The target was thioredoxin domain-containing protein 8, isoform X3, from a diprotodont marsupial, though the sequence may cover only one domain. The site combined a helical stretch, polar at one end and hydrophobic farther along, with neighboring strands and loops.

Target sequence: MQSIKNMREFENFLKNAGSKLVVVDFSAKWCGPCKRIGPVVHEMAMRYENVVFANVDVDVAAEVACSCQVKAMPTFQMYKESRKVNEYIEWEQPGGY

The starting binder was an antibody Fv: VH: EVQLLESGGGLVQPGGSLRLSCAASGFTFSVSFMSWVRQAPGKGLELVSDIFTLGGLSATYYSDSVKDRFTISRDDSKNTLYLQMNSLRAEDTAVYYCTVMNNFAFGYWGQGTLVTVSS VL: DIQLTQSPSSLSASVGDRVTITCRASQSLSDGDDILFHWYQQKPGKAPKLLIYRVSNLESGVPSRFSGSGSGTDFTLTISSLQPEDFATYYCQHLYGFLVTFGGGTKVEIK

The two are predicted to dock like this:
């Protein structure tokens, strides 16, 4: 799973995926729930070889999290051809990133 | 409002098969973490199977007691979760609950459906 | 795999009593503030109901007489003043990835 550190890396990652589905995991180092879901995400990444997975640490890449309107963690967003096609939010916090 | 409704329980002979359904509403079904949890008469709660779903992608888990006999699946067009139960045994007799995760806890449960495996 | 042992398996109490139920994990669950450890209430013939999530957070609509605490291997559910509607079976539960583990339950009965 590739770590995305800024908007340029994020945009390039989406472009380089071509026609593949992209799953983006928005997390933070102090997000216990994010760490606990890790084995599930790992299993999914191994099962779907034609799907690309990335991680965005919202504290490292705040501009990416803000641009993607991430308001809670963990958040999963699915992209196809550089467009968001779905979103999962397991935990909700006041205020966005 | 989240609603879960199980169906398909009944009486079945050992070695038989049964399919449980869970009709779901009030949340985004195609992006969810759902489970089947069972309870034998007078006993505690036991995980049967999990499914985590991200818009067409799924990851599944089975407890050792049901692995290779039970299959969890879903139909997004019907907002329905399934549990296919094959090679049923007397120890599979239980009320089967469908539940969905919120805040990494099972905040929403169906009413349960009873499966009885008896000669 | 982690196992959860609840004690006592049953207890009898009177309305107004303080009740404490314990749940012990077979290995430490400590990860600071982020332990996915929960408590459920179940009445006969009904589905489980979430009471406490992530050790100590009250689920919406749950009376403040319920509280949870713990870390490491030892977790507790406390009912500060038992009410008639609190006679039920209580389950602890831990989550890690797909691993959903329940305790054996504690039945709280009227004395």
């Amino acid at each position: 799973m590739q770590s995305i550190k800024n908007m340029r890396e994020f945009e390039n990652f989406l472009k380089n995926a071509g026609s593949k589905l992209v799953v983006v995991d928005f997390s933070a180092k102090w997000c216990g729930p994010c760490k606990r879901i890790g084995p599930v995400v790992h299993e999914m990444a191994m099962r779907y070889e034609n799907v690309v997975f990335a991680n965005v640490d919202v504290d490292v890449a705040a501009e990416v999290a803000c641009s993607c309107q991430v308001k809670a963690m963990p958040t999963f967003q699915m992209y196809k051809e550089s467009r968001k096609v779905n979103e999962y939010i397991e935990w909700e916090q006041p205020g966005g990133y | 409002e989240v609603q879960l409704l199980e169906s398909g329980g009944g009486l079945v002979q050992p070695g038989g098969s049964l399919r449980l359904s869970c009709a779901a509403s009030g949340f985004t079904f195609s992006v969810s973490f759902m489970s089947w949890v069972r309870q034998a008469p007078g006993k505690g709660l036991e995980l049967v199977s999990d499914i985590f779903t991200l818009g067409g992608l799924s990851a599944t888990y089975y407890s050792d007691s049901v692995k290779d006999r039970f299959t969890i699946s879903r139909d997004d067009s019907k907002n329905t979760l399934y549990l296919q139960m094959n090679s049923l045994r007397a120890e599979d007799t239980a009320v089967y609950y469908c539940t969905v995760m919120n805040n990494f806890a099972f905040g929403y449960w169906g009413q349960g459906t009873l499966v009885t495996v008896s000669s | 795999d982690i196992q959860l042992t609840q004690s006592p398996s049953s207890l009898s109490a009177s309305v107004g009593d303080r009740v404490t139920i314990t749940c012990r994990a077979s290995q430490s669950l400590s990860d600071g503030d982020d332990i996915l450890f929960h408590w459920y209430q179940q009445k006969p013939g009904k589905a489980p109901k979430l009471l406490i999530y992530r050790v100590s957070n009250l689920e919406s609509g749950v009376p403040s007489r319920f509280s949870g605490s713990g870390s490491g291997t030892d977790f507790t559910l406390t009912i500060s003043s038992l009410q008639p509607e609190d006679f039920a079976t209580y389950y602890c539960q831990h989550l890690y990835g797909f691993l959903v583990t329940f305790g054996g339950g504690t039945k709280v009965e009227i004395k």

Numbering runs sequentially along each chain. Binder residues are marked heavy or light, and all others belong to the target. Every structure and outcome here came from prediction, with nothing measured at the bench.

At the start, heavy CDR-H2 lay against Val40, Met44, Phe76 and their neighbors, CDR-H3 met Pro33 and Glu90, and the light chain gathered around Arg36. Each round tested one mutation on the best design so far, which I call the reference.

With heavy V31L, in CDR-H1, recognition of the target was predicted to improve. Both side chains packed against Tyr88. Elsewhere, heavy Phe104 picked up Trp91, while the backbone hydrogen bonds from heavy Asn103 and Phe104 to Glu90 disappeared. The longer leucine may have fitted this aromatic surface better, although the contacts did not settle the cause. This became the reference.

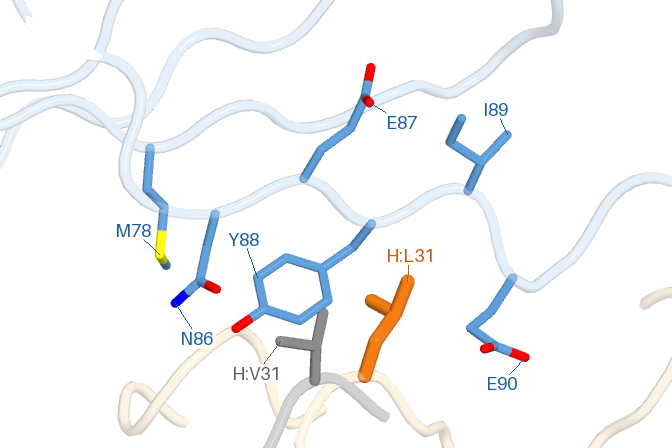
Heavy V31L near Tyr88, Ile89 and Glu90, with the old side chain gray, the new one orange and target residues blue. In every panel, a dashed line is a polar contact in that particular model; the text goes by what most predictions agree on, which may be fewer bonds.

The next round evaluated heavy M101D, in CDR-H3, and this binder was predicted to bind more strongly. Methionine had made no stable contact, whereas aspartate formed a salt bridge with Arg36. Heavy Asp50 also paired with that arginine as light Asp31 let go, and heavy Phe33 gained Arg36 and Val40. The carboxylates probably gave the positive charge a better home against the heavy chain. The mutation was kept.

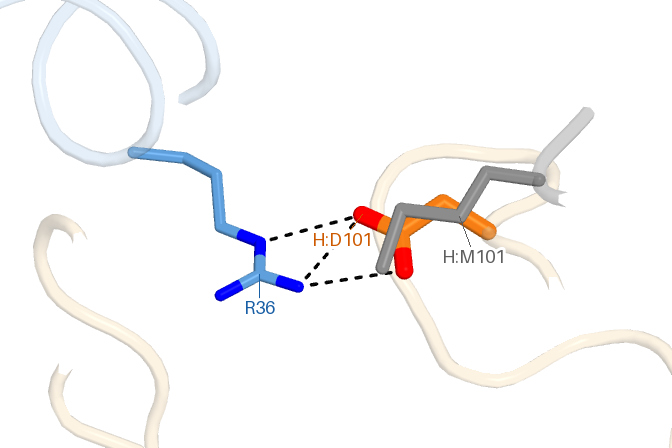
Heavy M101D beside Arg36.

For light G32D, in CDR-L1, the computed outcome was a wash. Aspartate made a salt bridge to Lys35 where glycine had no lasting contact. Such a pair may barely repay the cost of shedding water and restraining a flexible lysine. The reference stood.

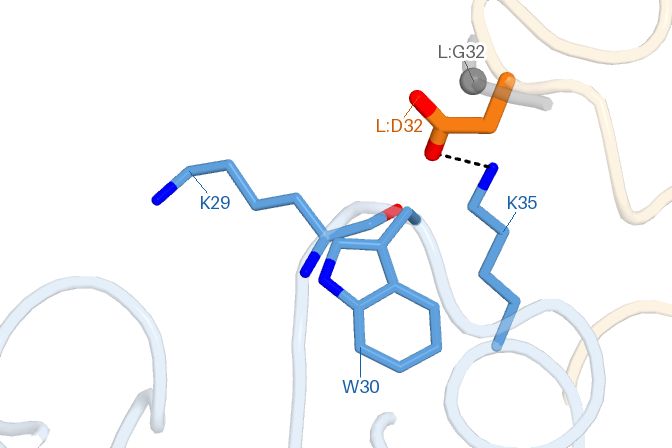
Light G32D with Lys29, Trp30 and Lys35.

Heavy F52I, in CDR-H2, made for a worse binder in the model. Isoleucine held on to Val40, Met44 and Trp91 but no longer reached Ile37. Among other rearrangements, heavy Leu57 left Met44 and the heavy Asp50 bridge to Arg36 broke. The ring had apparently filled space that a smaller branched group could not, and phenylalanine stayed.

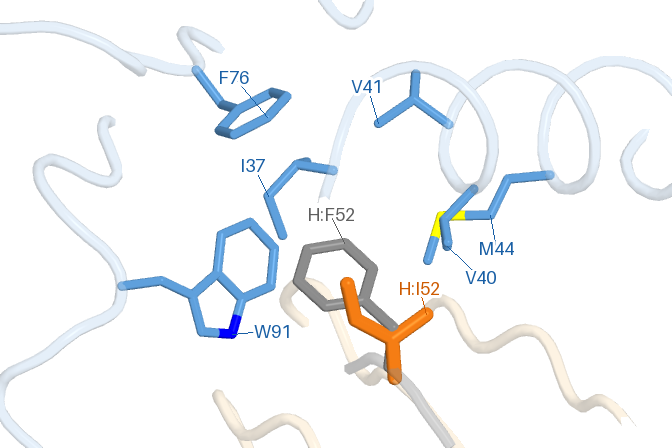
Heavy F52I among Ile37, Val40, Met44 and Trp91.

As I read the prediction, heavy F33V, in CDR-H1, was a large loss for binding. Phenylalanine had lain against Arg36, Ile37 and Val40, and with valine the complex could not be placed reliably. I suspect the ring linked the charged and hydrophobic parts of the helix, a span too great for valine. The mutation was dropped.

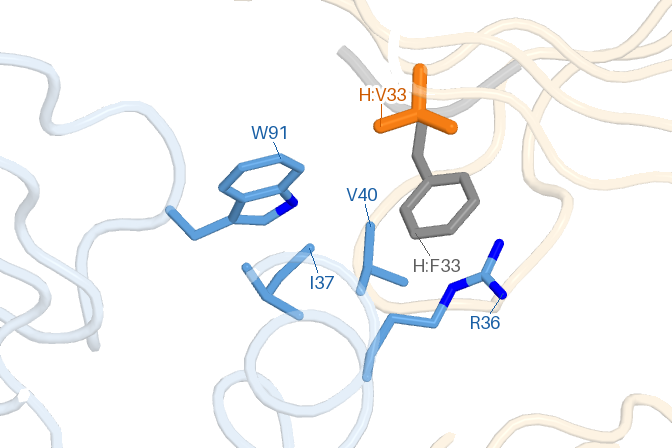
Heavy F33V, laid onto the earlier design's pose, with Arg36, Ile37, Val40 and Trp91.

Once heavy N103P was made in CDR-H3, predicted recognition improved. Asparagine had no persistent partner in the reference, but proline packed against Pro33 and Trp91. Light Leu36 gained Lys35, while light Tyr96 lost it and heavy Phe33 lost Ile37. Proline's nonpolar ring plausibly suited the neighboring rings and may also have stiffened the loop. It joined heavy Leu31 and Asp101 in the new reference.

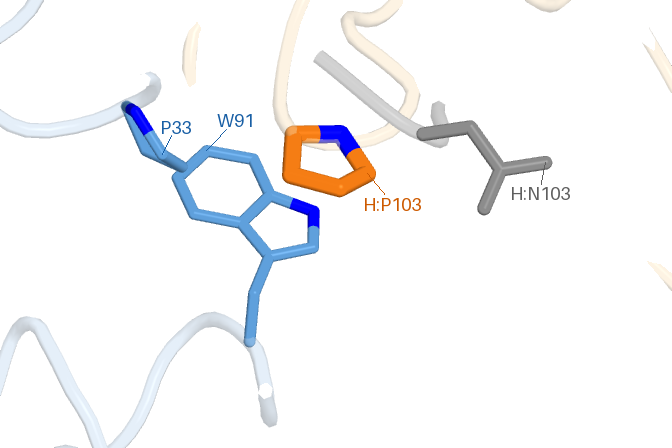
Heavy N103P with Pro33 and Trp91.

Heavy S30A, in CDR-H1, was evaluated next and was expected to bind about as strongly as the reference. Serine had only grazed Tyr88, and alanine packed against it. A methyl group presumably buried too little surface to matter, and it was not adopted.

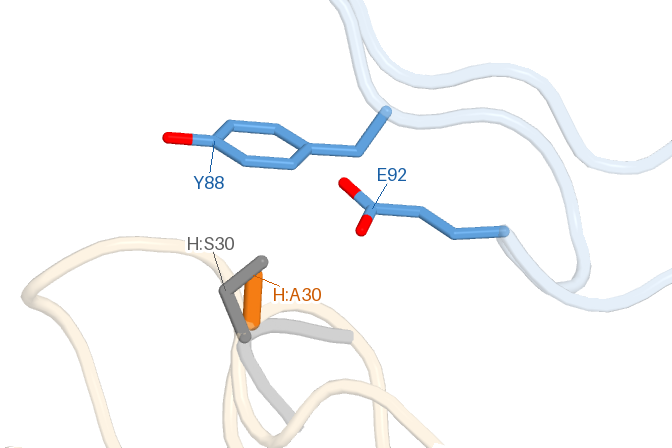
Heavy S30A near Tyr88 and Glu92.

The modelled result for heavy G56P, in CDR-H2, was essentially even. Proline met Met78 where glycine had no regular partner. Heavy Leu57 also reached Met78 and light Phe98 reached Glu43, but the heavy Asp50 bridge to Arg36 and the light Leu36 contact with Lys35 were lost. These changes may have cancelled, and glycine remained.

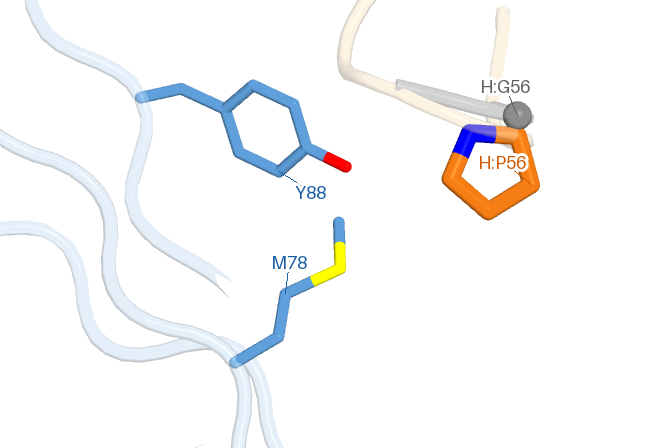
Heavy G56P near Met78 and Tyr88.

Heavy F104M, in CDR-H3, left predicted binding about unchanged. Methionine preserved the packing on Pro33 and added Tyr97, which suggested that an aromatic ring was dispensable here. The reference was retained.

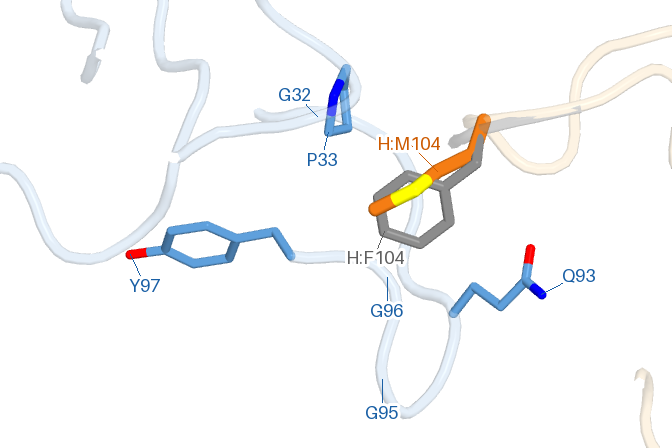
Heavy F104M with Gly32, Pro33 and Tyr97.

To my eye, heavy F104W was a non-event for computed binding. Tryptophan covered Gly32 as well as Pro33, heavy Phe27 met Trp91, and light Asp34 gained a backbone hydrogen bond with Lys35. The position seemed to accept various large hydrophobic groups without rewarding extra bulk, so phenylalanine stayed.

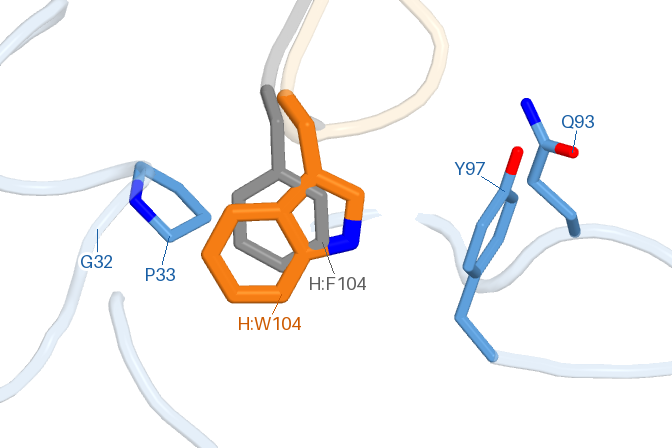
Heavy F104W with Gly32, Pro33, Gln93 and Tyr97.

With heavy F52L, recognition was predicted to deteriorate. Like isoleucine, leucine kept Val40 and Met44 but lost Ile37, and heavy Leu57 again came off Met44, which heavy Leu54 now touched. The repeated pattern argued that hydrophobicity alone could not replace the ring's reach and flat shape. It was set aside.

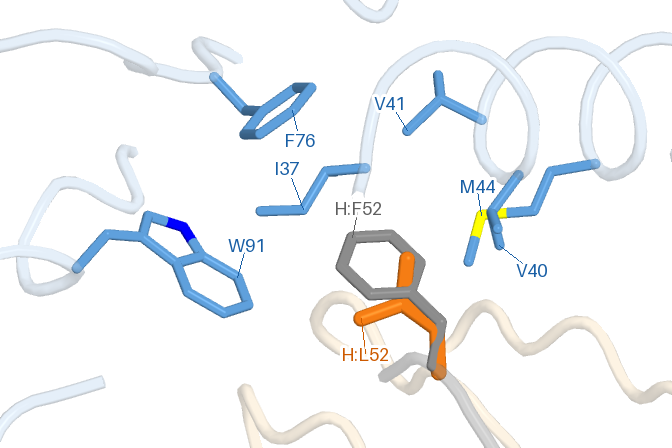
Heavy F52L among Ile37, Val40, Met44 and Phe76.

Evaluating heavy L57V, in CDR-H2, gave a binder predicted to bind far more weakly. Leucine had rested on Met44 and Tyr48, whereas valine touched Leu21 in a shifted pose. The contacts of heavy Leu31 with Ile89, heavy Asp50 with Arg36 and heavy Pro103 with Trp91 vanished, and new packing on Pro94 did not compensate. A shorter side chain, branched next to the backbone, probably could not anchor this end of the interface. Leucine was retained.

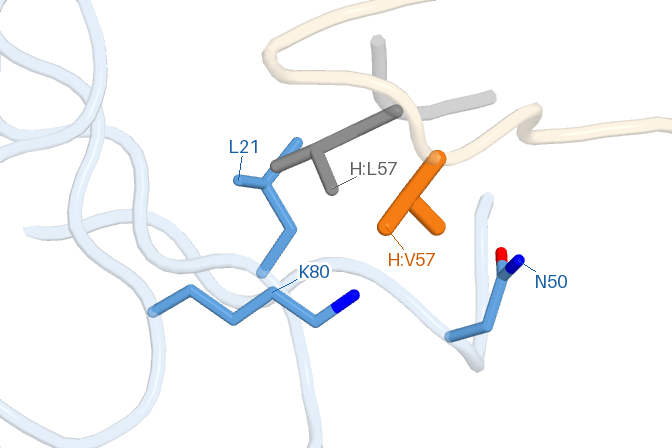
Heavy L57V, with the old binder laid onto the new pose, near Leu21, Asn50 and Lys80.

The predicted outcome for heavy S35R, in CDR-H1, was a large loss. Serine had just brushed Arg36, and the new arginine found no stable target partner. The binder moved, and Arg36 lost both heavy Asp50 and light Leu95, while Lys35 lost light Leu36. A bulky cation likely crowded and repelled the target's own arginine. The mutation went no further.

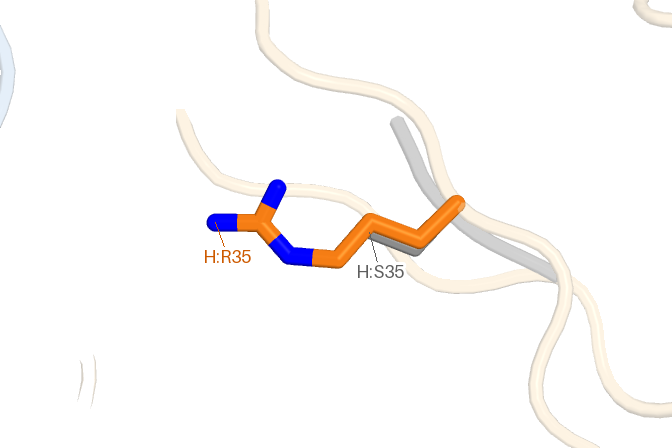
Heavy S35R, with the old binder laid onto the new pose and no target residue near enough to draw.

Heavy S58R, in CDR-H2, made for a largely unchanged binder by prediction. The hydrogen bond to Tyr48 survived, as suited an interaction made through the backbone, and packing elsewhere was reshuffled around Phe53, Glu90 and Trp91. The side chain seemed to matter little, and serine remained.

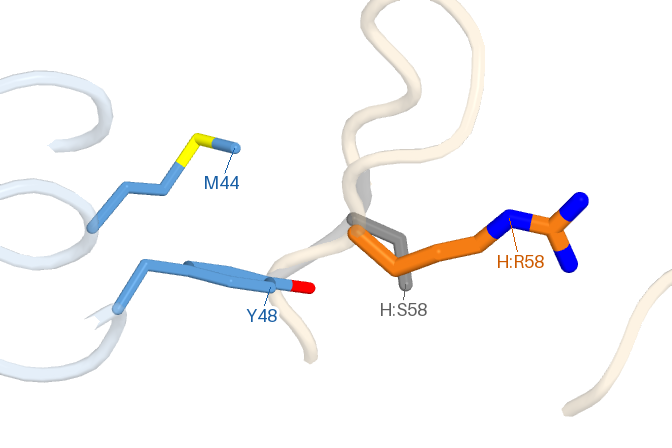
Heavy S58R beside Met44 and Tyr48.

I read heavy F52R as a severe loss for modelled binding. The packing on Ile37, Val40 and Met44 gave way to a complex with no trustworthy placement. Putting charge into that nonpolar patch was presumably costlier than underfilling it with leucine or isoleucine. The reference stood.

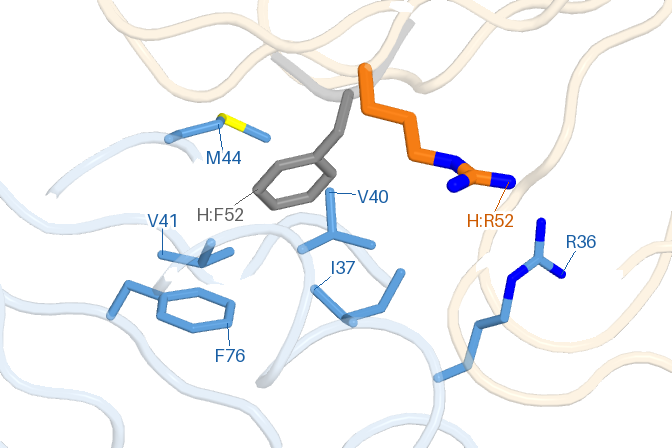
Heavy F52R with Arg36, Ile37, Val40 and Met44.

Under heavy L57I, predicted recognition deteriorated. Isoleucine kept Met44 and Tyr48 and added Met78, and heavy Thr60 gained a backbone hydrogen bond with Arg47. The heavy Asp50 bridge and the light Leu36 contact with Lys35 were lost, but G56P had shed those without penalty, so the contacts explained little. Taken with valine, the result hinted that branching near the backbone fitted poorly here. It was not kept.

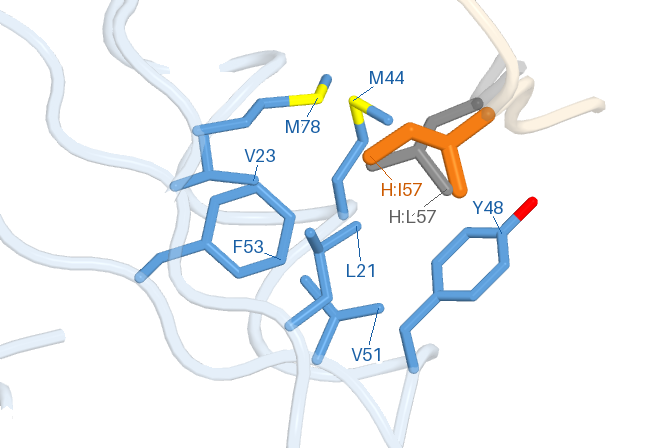
Heavy L57I among Met44, Tyr48, Val51 and Met78.

The best design overall carried heavy V31L, M101D and N103P. It was predicted to bind far better than the starting Fv, with a confidently modelled interface.

Final sequence: VH: EVQLLESGGGLVQPGGSLRLSCAASGFTFSLSFMSWVRQAPGKGLELVSDIFTLGGLSATYYSDSVKDRFTISRDDSKNTLYLQMNSLRAEDTAVYYCTVDNPFAFGYWGQGTLVTVSS VL: DIQLTQSPSSLSASVGDRVTITCRASQSLSDGDDILFHWYQQKPGKAPKLLIYRVSNLESGVPSRFSGSGSGTDFTLTISSLQPEDFATYYCQHLYGFLVTFGGGTKVEIK

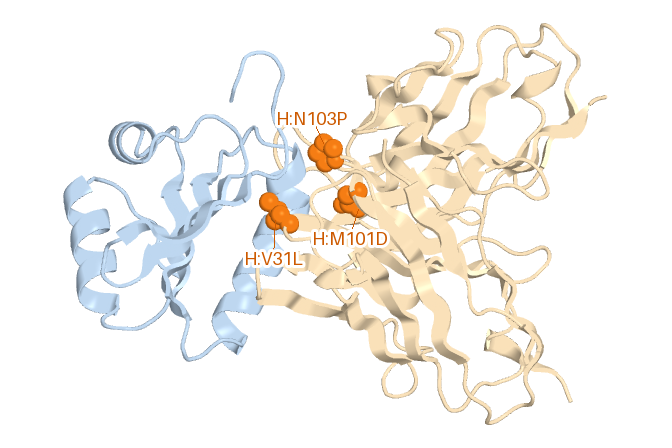
The final complex, with the target pale blue, the binder pale orange and side chains that differ from the start as orange spheres.

For this target, the predictions favored phenylalanine at heavy 33, over Arg36 and Val40, and at heavy 52, over Ile37, Val40 and Met44. They favored leucine at heavy 57, against Met44 and Tyr48, and at heavy 31, which finally lay against Phe76, Tyr88, Ile89 and Glu90. Arg36 was best met by aspartate at heavy 101, alongside heavy Asp50, and Pro33 and Trp91 by proline at heavy 103. Heavy 104 accepted each large hydrophobic residue tried, and the mutations at heavy 30, 56 and 58 and light 32 made little difference, even when they added contacts. The predictions argued against shrinking either key ring, against beta-branched residues at heavy 57, and against arginine at heavy 35 or 52, where it would face Arg36 or the hydrophobic patch.